# Design review: a helical minibinder against a glutaredoxin domain

The surface covered by this binder is a mostly nonpolar patch on two helical stretches of the target. One runs from C49 to L61 and supplies C49, M50, V53, L57 and L61, with the positively charged R56 among them. The other runs from I107 to N116 and supplies I107, M111, A112 and I115, along with the negatively charged E108 and the polar H114. The loop residue G117 sits at the edge.

The target is a glutaredoxin domain-containing protein from Pentapetalae, a member of a family of small thiol redox proteins. Every structure and every binding effect described here came from computation; none was measured in a laboratory.

Target sequence: MASSVAINSEPPTSSSSSKAVKELENPYEMVRQMASSNAVVLFSMSGCCMCTVAKRLLFGLGVGPTIIEVDHHSSGPDIQAVLFQISSDGQQPVPAIFVGGKFLGGIETLMACHINGTLVPLLKDAGALWL

The binder is a 94-residue helical minibinder that meets the patch with its helices 1 and 4. On helix 1, Y11, F14, L18 and F22 faced the target. On helix 4, P64, F67 and M71 added nonpolar contacts, while R70 and K74 formed salt bridges with target E108.

Starting binder sequence: SEEEEWRAREYIQFLADLIKAFIEMEGKEDLAKELERELEKAGSPKEKIKVLRKIIPAIEDPEPRRFLRRMLRKLAATQKARDLAEDIRDEAID

Each candidate below was compared with the current lead, which at first was this starting design.

## 1. P64G

This substitution replaced a proline on helix 4 that rested against target C49. Predicted binding was unchanged, and the current lead stayed in place. G64 made no steady contact with the target, while binder M25 moved against target G47. Glycine has no side chain to replace proline's contact, but that loss was apparently affordable, perhaps because the contact was minor.

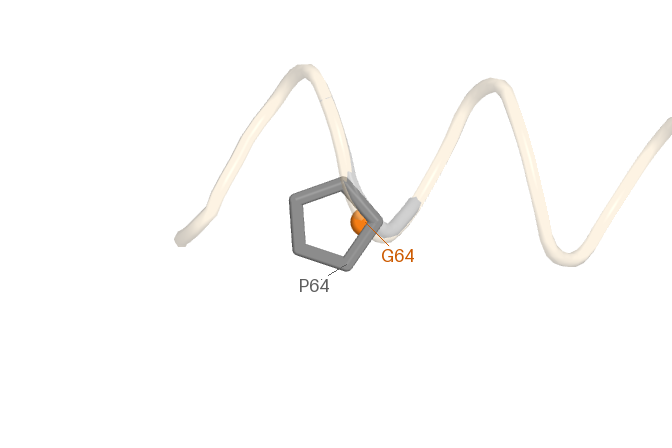
Close-up of P64G, with the old side chain in gray and the new one in orange; target residues are blue in these close-ups, but none is near enough to be drawn here. These views use one predicted model apiece and draw its polar contacts as dashes; a bond that most other predictions lack is treated as absent in the text.

## 2. F14Y

F14, on helix 1, lay against target L57 and M111. The candidate kept the aromatic ring and added a hydroxyl group. The substitution was predicted to weaken binding, so F14 was kept. The model gave no trustworthy placement for Y14, and its new contacts cannot be described. A likely reason is that the polar hydroxyl suited these nonpolar neighbors poorly.

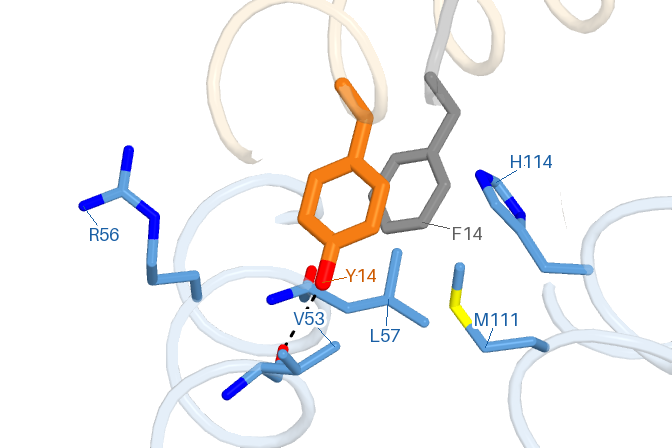
Close-up of F14Y beside target residues V53, R56, L57, M111 and H114.

## 3. L18E

Here a nonpolar leucine on helix 1, in contact with target V53, gave way to a negatively charged glutamate. The predicted effect was neutral, and the lead did not change. E18 still touched V53 and also formed a salt bridge with target R56, while binder F14 came to rest against R56 as well. The new charge pairing probably offset the cost of placing a charged group near nonpolar V53.

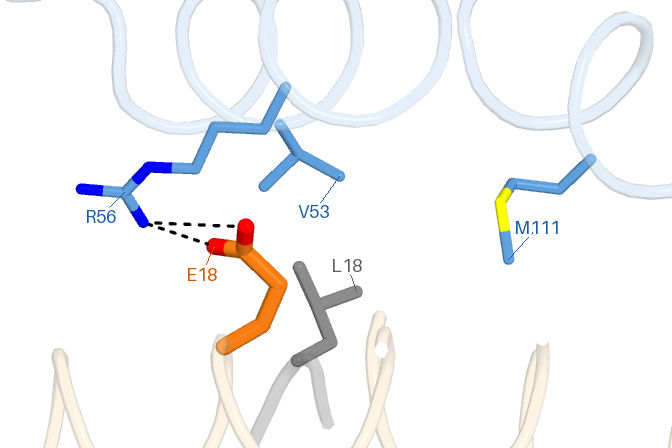
Close-up of L18E beside target residues V53, R56 and M111.

## 4. F22L

F22 sits further along helix 1, where its ring lay against target V53. Leucine is also nonpolar, but smaller and not aromatic. Predicted binding was reduced, and the current lead kept its phenylalanine. No reliable pose was available for L22. The loss of the larger aromatic surface is a plausible cause, though the contacts cannot confirm it.

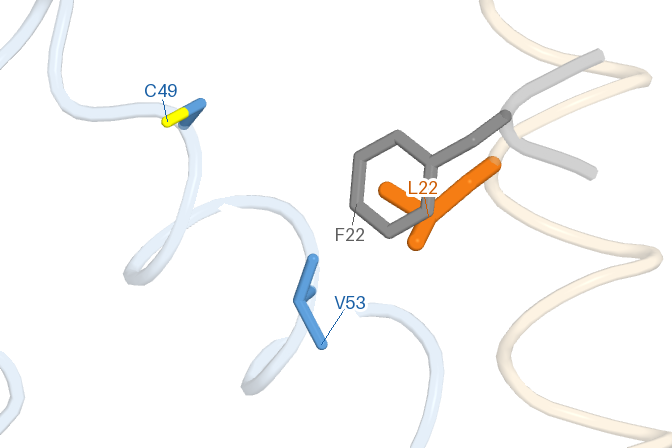
Close-up of F22L beside target residues C49 and V53.

## 5. L18W

Position 18 came up again, this time with tryptophan in place of the leucine that touched target V53. The substitution was predicted to weaken binding and was not carried forward. The placement of W18 was too uncertain to read contacts from. Tryptophan is nonpolar enough for this surface but much bulkier than leucine, so crowding is the likelier problem.

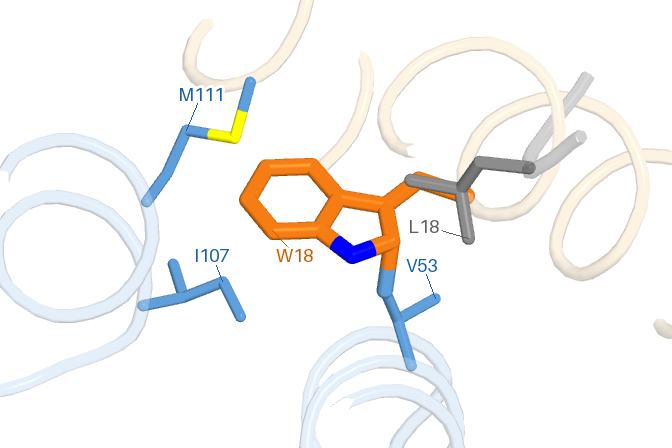
Close-up of L18W beside target residues V53, I107 and M111.

## 6. R7Q

R7, near the start of helix 1, only grazed target I115. Glutamine removed its positive charge but kept a polar side chain. There was no meaningful change in predicted binding, and R7 remained in the lead. Q7 made a similarly slight contact, now with target G117. Since the arginine had been doing little here, little was probably lost.

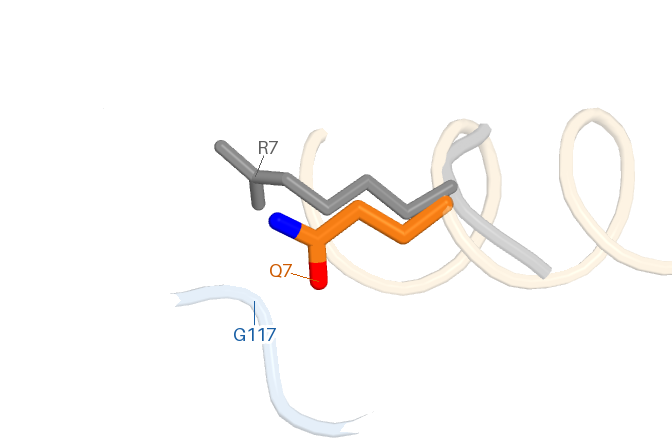
Close-up of R7Q beside target residue G117.

## 7. F67Y

On helix 4, F67 was in contact with target M50, I107 and M111, all nonpolar. Tyrosine added a single hydroxyl to that ring. The candidate showed a large predicted loss, and the lead kept F67. The model could not place Y67 with confidence. The probable reason is that a polar group was poorly accommodated among three nonpolar neighbors.

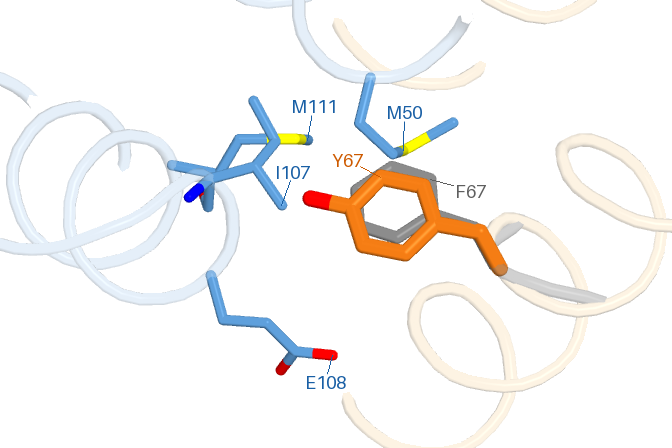
Close-up of F67Y beside target residues M50, I107, E108 and M111.

## 8. R7G

This candidate removed the whole side chain at position 7, where arginine brushed against target I115. Predicted binding was again unchanged, and the lead stood. G7 had no steady contact of its own. Elsewhere, binder E4 formed a salt bridge with target K124, and binder W6 reached target L57 and H114. Those new contacts may have made up for the slight one that was lost.

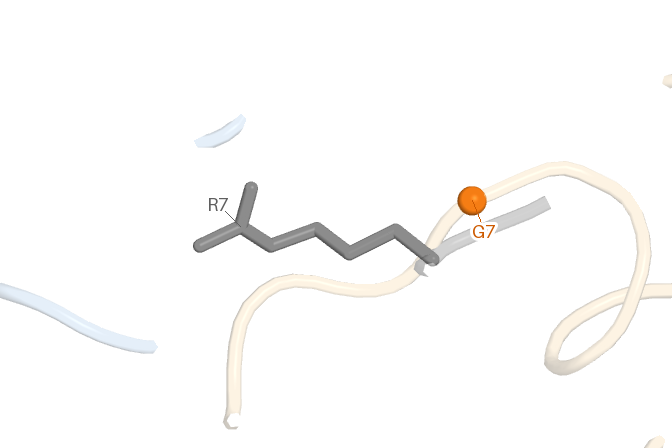
Close-up of R7G, with no target residue near enough to be drawn.

## 9. F67L

The next substitution returned to F67 and its contacts with target M50, I107 and M111, replacing the ring with leucine's smaller nonpolar side chain. The predicted effect was negligible, so the lead was not replaced. L67 kept all three contacts and added one with E108. Nearby, binder P64 touched M50, R70 lay against E108 and M71 reached I115. Leucine's nonpolar character probably explains why this site accepted it.

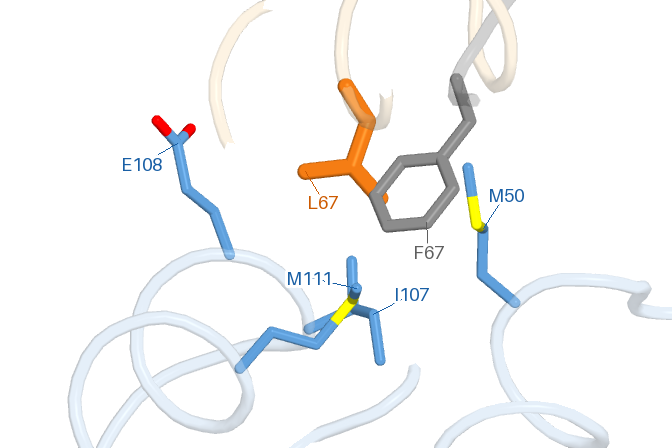
Close-up of F67L beside target residues M50, I107, E108 and M111.

## 10. R7L

Leucine took the place of R7, which had only a glancing contact with target I115. Binding was predicted to stay at the level of the current lead, which was retained. L7 made no steady contact with the target. A nonpolar side chain seems to have found no useful partner here, just as the arginine had found only a weak one.

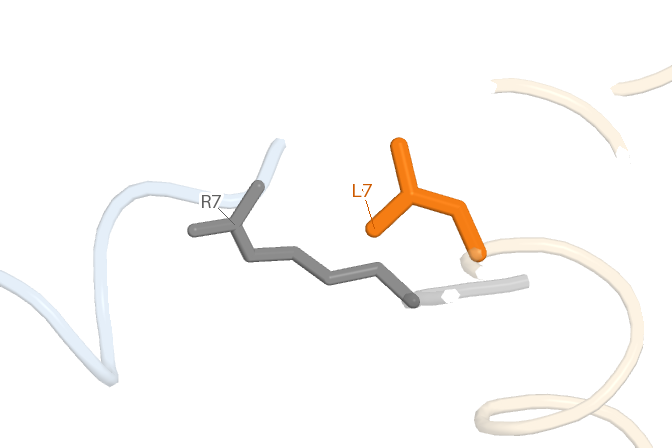
Close-up of R7L, with no target residue near enough to be drawn.

## 11. L18R

Arginine replaced L18, the helix 1 leucine resting against target V53. This brought a long, positively charged side chain to the site. Predicted binding was greatly reduced, and L18 was kept. R18 had no dependable pose. Repulsion from the positive charge of target R56 is a likely contributor, consistent with the tolerance for negatively charged E18.

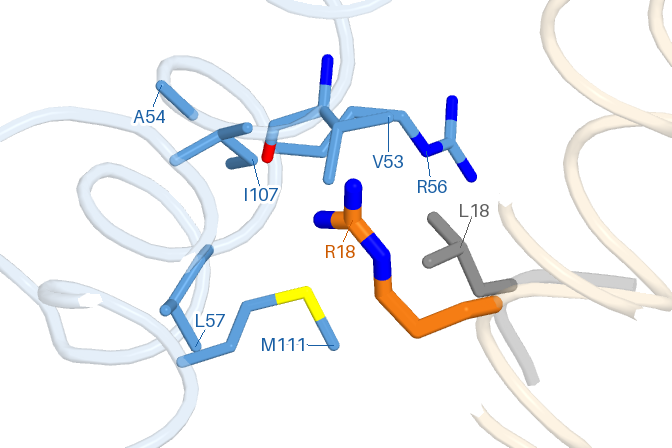
Close-up of L18R beside target residues V53, A54, R56, L57, I107 and M111.

## 12. E63Q

E63, on helix 4, made slight contact with target M50 and Q92. Glutamine is close to glutamate in size but carries no charge. Predicted binding held steady, and the lead was left as it was. Q63 settled against target C49 and M50. The glutamate had no charged partner on the target, so neutralizing it probably cost little.

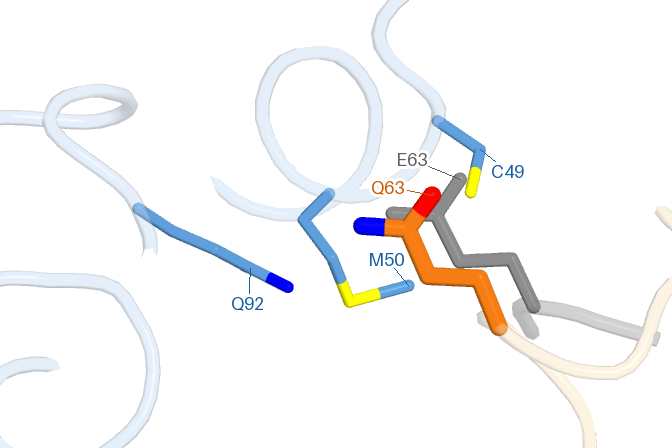
Close-up of E63Q beside target residues C49, M50 and Q92.

## 13. R70L

R70, on helix 4, formed a salt bridge with target E108, and leucine cannot do so. Even so, predicted binding was essentially unchanged; the candidate did not displace the lead. L70 merely skimmed E108. Binder K74 also paired with E108 in the lead, which may be why losing one of the two positive charges mattered so little.

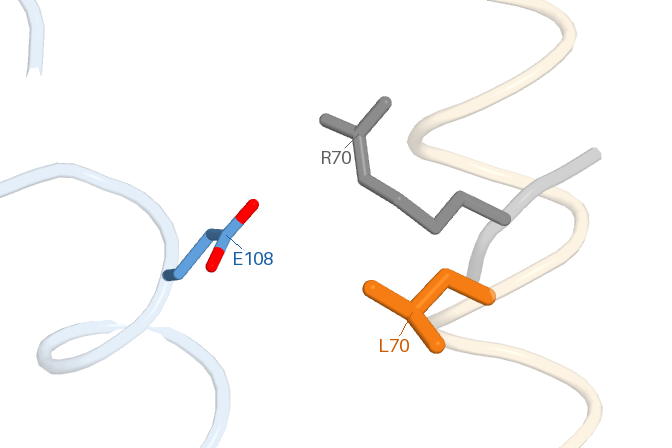
Close-up of R70L beside target residue E108.

## 14. Y11S

Y11, on helix 1, placed its aromatic ring against target I115. Serine is far smaller and polar. The substitution was predicted to strengthen binding, a plain gain, and the candidate became the current lead. S11 touched target H114 and I115 only lightly, while binder M71 now rested against I115. Removing the bulky ring may have made room for that nonpolar contact.

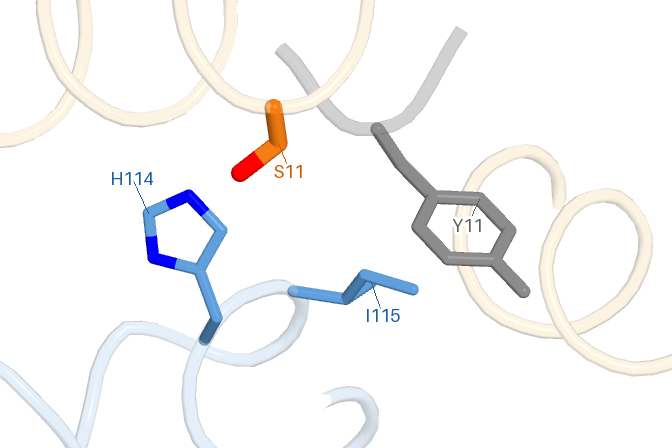
Close-up of Y11S beside target residues H114 and I115.

## 15. R70H

With S11 in place, histidine replaced R70 and its salt bridge to target E108. Predicted binding was reduced, and the lead kept its arginine. H70 made only a faint contact with E108, while binder R7 moved against target G117. The lost salt bridge is not a sufficient explanation, because R70L had lost it without a predicted penalty in the earlier lead. The contacts leave this result unexplained.

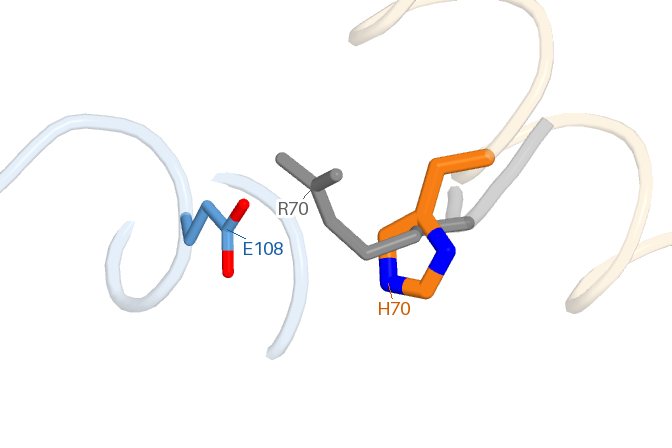
Close-up of R70H beside target residue E108.

## 16. L18F

Phenylalanine replaced L18, which was still in contact with target V53. The predicted effect was negative, and leucine stayed in the lead. F18 touched V53 too, so the contact itself was not lost. As with W18, the larger aromatic side chain may simply have been too bulky for the space.

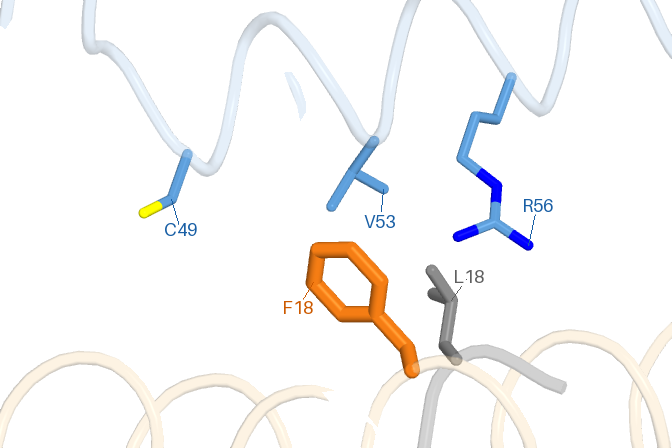
Close-up of L18F beside target residues C49, V53 and R56.

## 17. E3R

E3, near the beginning of helix 1, had no steady contact with the target. Arginine reversed its charge. Predicted binding did not shift noticeably, and the lead was unaltered. R3 also lacked a steady contact, although binder R7 came to rest against target G117. A residue this detached from the target would be expected to have little influence.

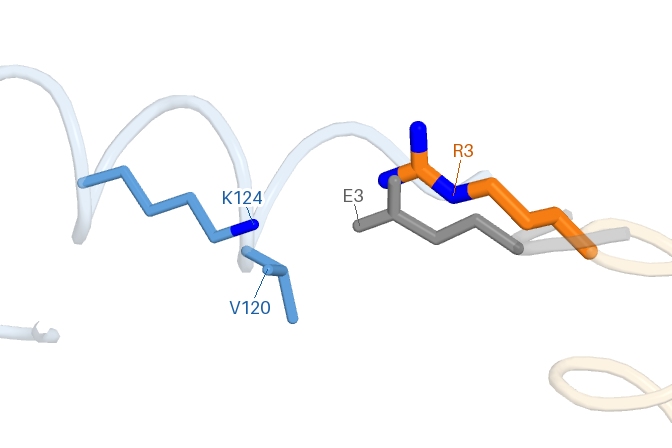
Close-up of E3R beside target residues V120 and K124.

## 18. F14L

In the S11 lead, F14 lay against target R56, L57 and M111. Leucine kept the site nonpolar but took away the ring. The candidate brought a large predicted gain and became the current lead, now carrying both S11 and L14. L14 contacted V53 and L57. Binder D17 formed a salt bridge with R56, and the side chain of binder R7 made a hydrogen bond to the backbone of H114 and touched G117. Two contacts disappeared: F67 with M111, and M71 with I115. The smaller side chain probably allowed a rearrangement that was favorable overall.

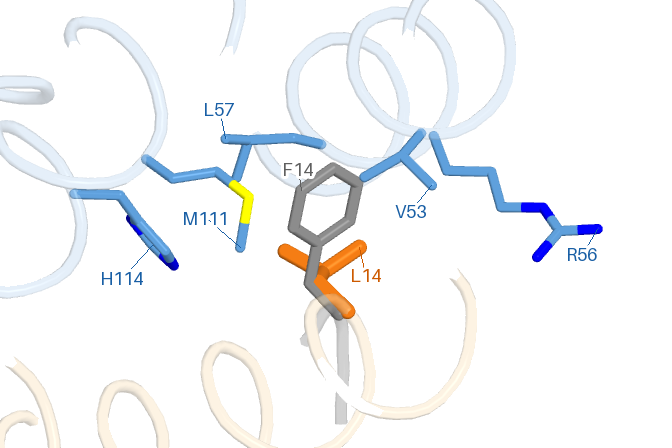
Close-up of F14L beside target residues V53, R56, L57, M111 and H114.

## 19. A21I

A21, on helix 1, sat against target C49. Isoleucine is also nonpolar but considerably larger. The substitution was predicted to weaken binding severely, and the lead kept A21. I21 still touched C49, but R7 lost its hydrogen bond to the H114 backbone and L14 lost its contact with V53. The added bulk probably disturbed the fit of helix 1.

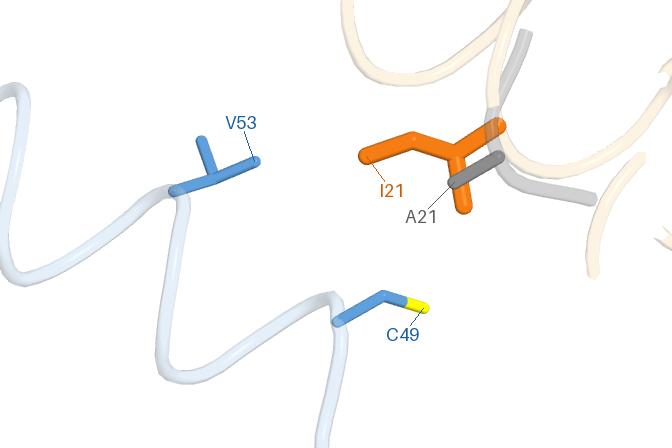
Close-up of A21I beside target residues C49 and V53.

## The best design

The best design overall was the starting binder with Y11S/F14L, and its predicted gain over the start was large.

Final binder sequence: SEEEEWRARESIQLLADLIKAFIEMEGKEDLAKELERELEKAGSPKEKIKVLRKIIPAIEDPEPRRFLRRMLRKLAATQKARDLAEDIRDEAID

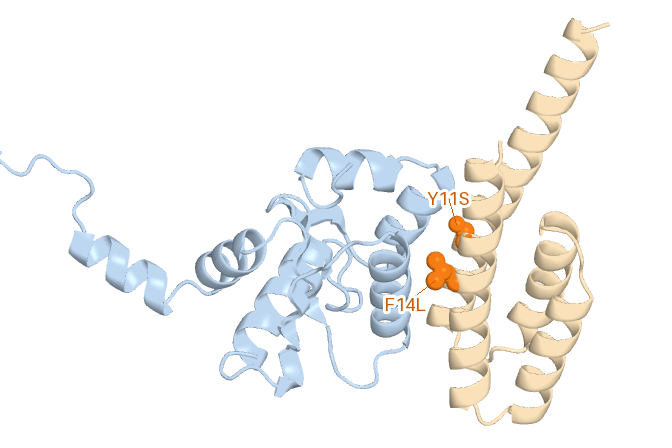
The whole final complex, with the target in pale blue, the binder in pale orange, and the side chains that differ from the start, S11 and L14, as orange spheres.

## What this target wants from a binder

The predictions favor two helices carrying compact nonpolar side chains, with charges placed opposite the target's own.

On helix 1, position 14 favored leucine over phenylalanine in the S11 lead, and phenylalanine over tyrosine in the starting design. F14L was never tried without S11, so its benefit alone is unknown. Position 18, which faces C49, M50, V53 and M111 in the final model, favored leucine. Glutamate was tolerated, whereas phenylalanine and tryptophan were unfavorable and arginine strongly so. Position 22 favored phenylalanine over leucine. Position 21 needs something small like alanine, since isoleucine was costly, and position 11 did better with serine than with tyrosine.

On helix 4, position 67 wants a purely nonpolar side chain: phenylalanine and leucine were predicted to be equivalent, but tyrosine was much worse. Position 70 accepted arginine or leucine but not histidine, for reasons that remain unclear.

Charge matters near R56 and E108. In the final model, D17 pairs with R56 and R70 with E108, but no substitution tested D17, and R70L showed that its salt bridge was not essential in the starting design.

Positions 3, 7, 63 and 64 tolerated the changes tried. Position 7 deserves caution, because its substitutions were tested before R7 gained its hydrogen bond to the H114 backbone. The main things to avoid are extra bulk at 18 and 21, a positive charge at 18, and a tyrosine hydroxyl at 14 or 67.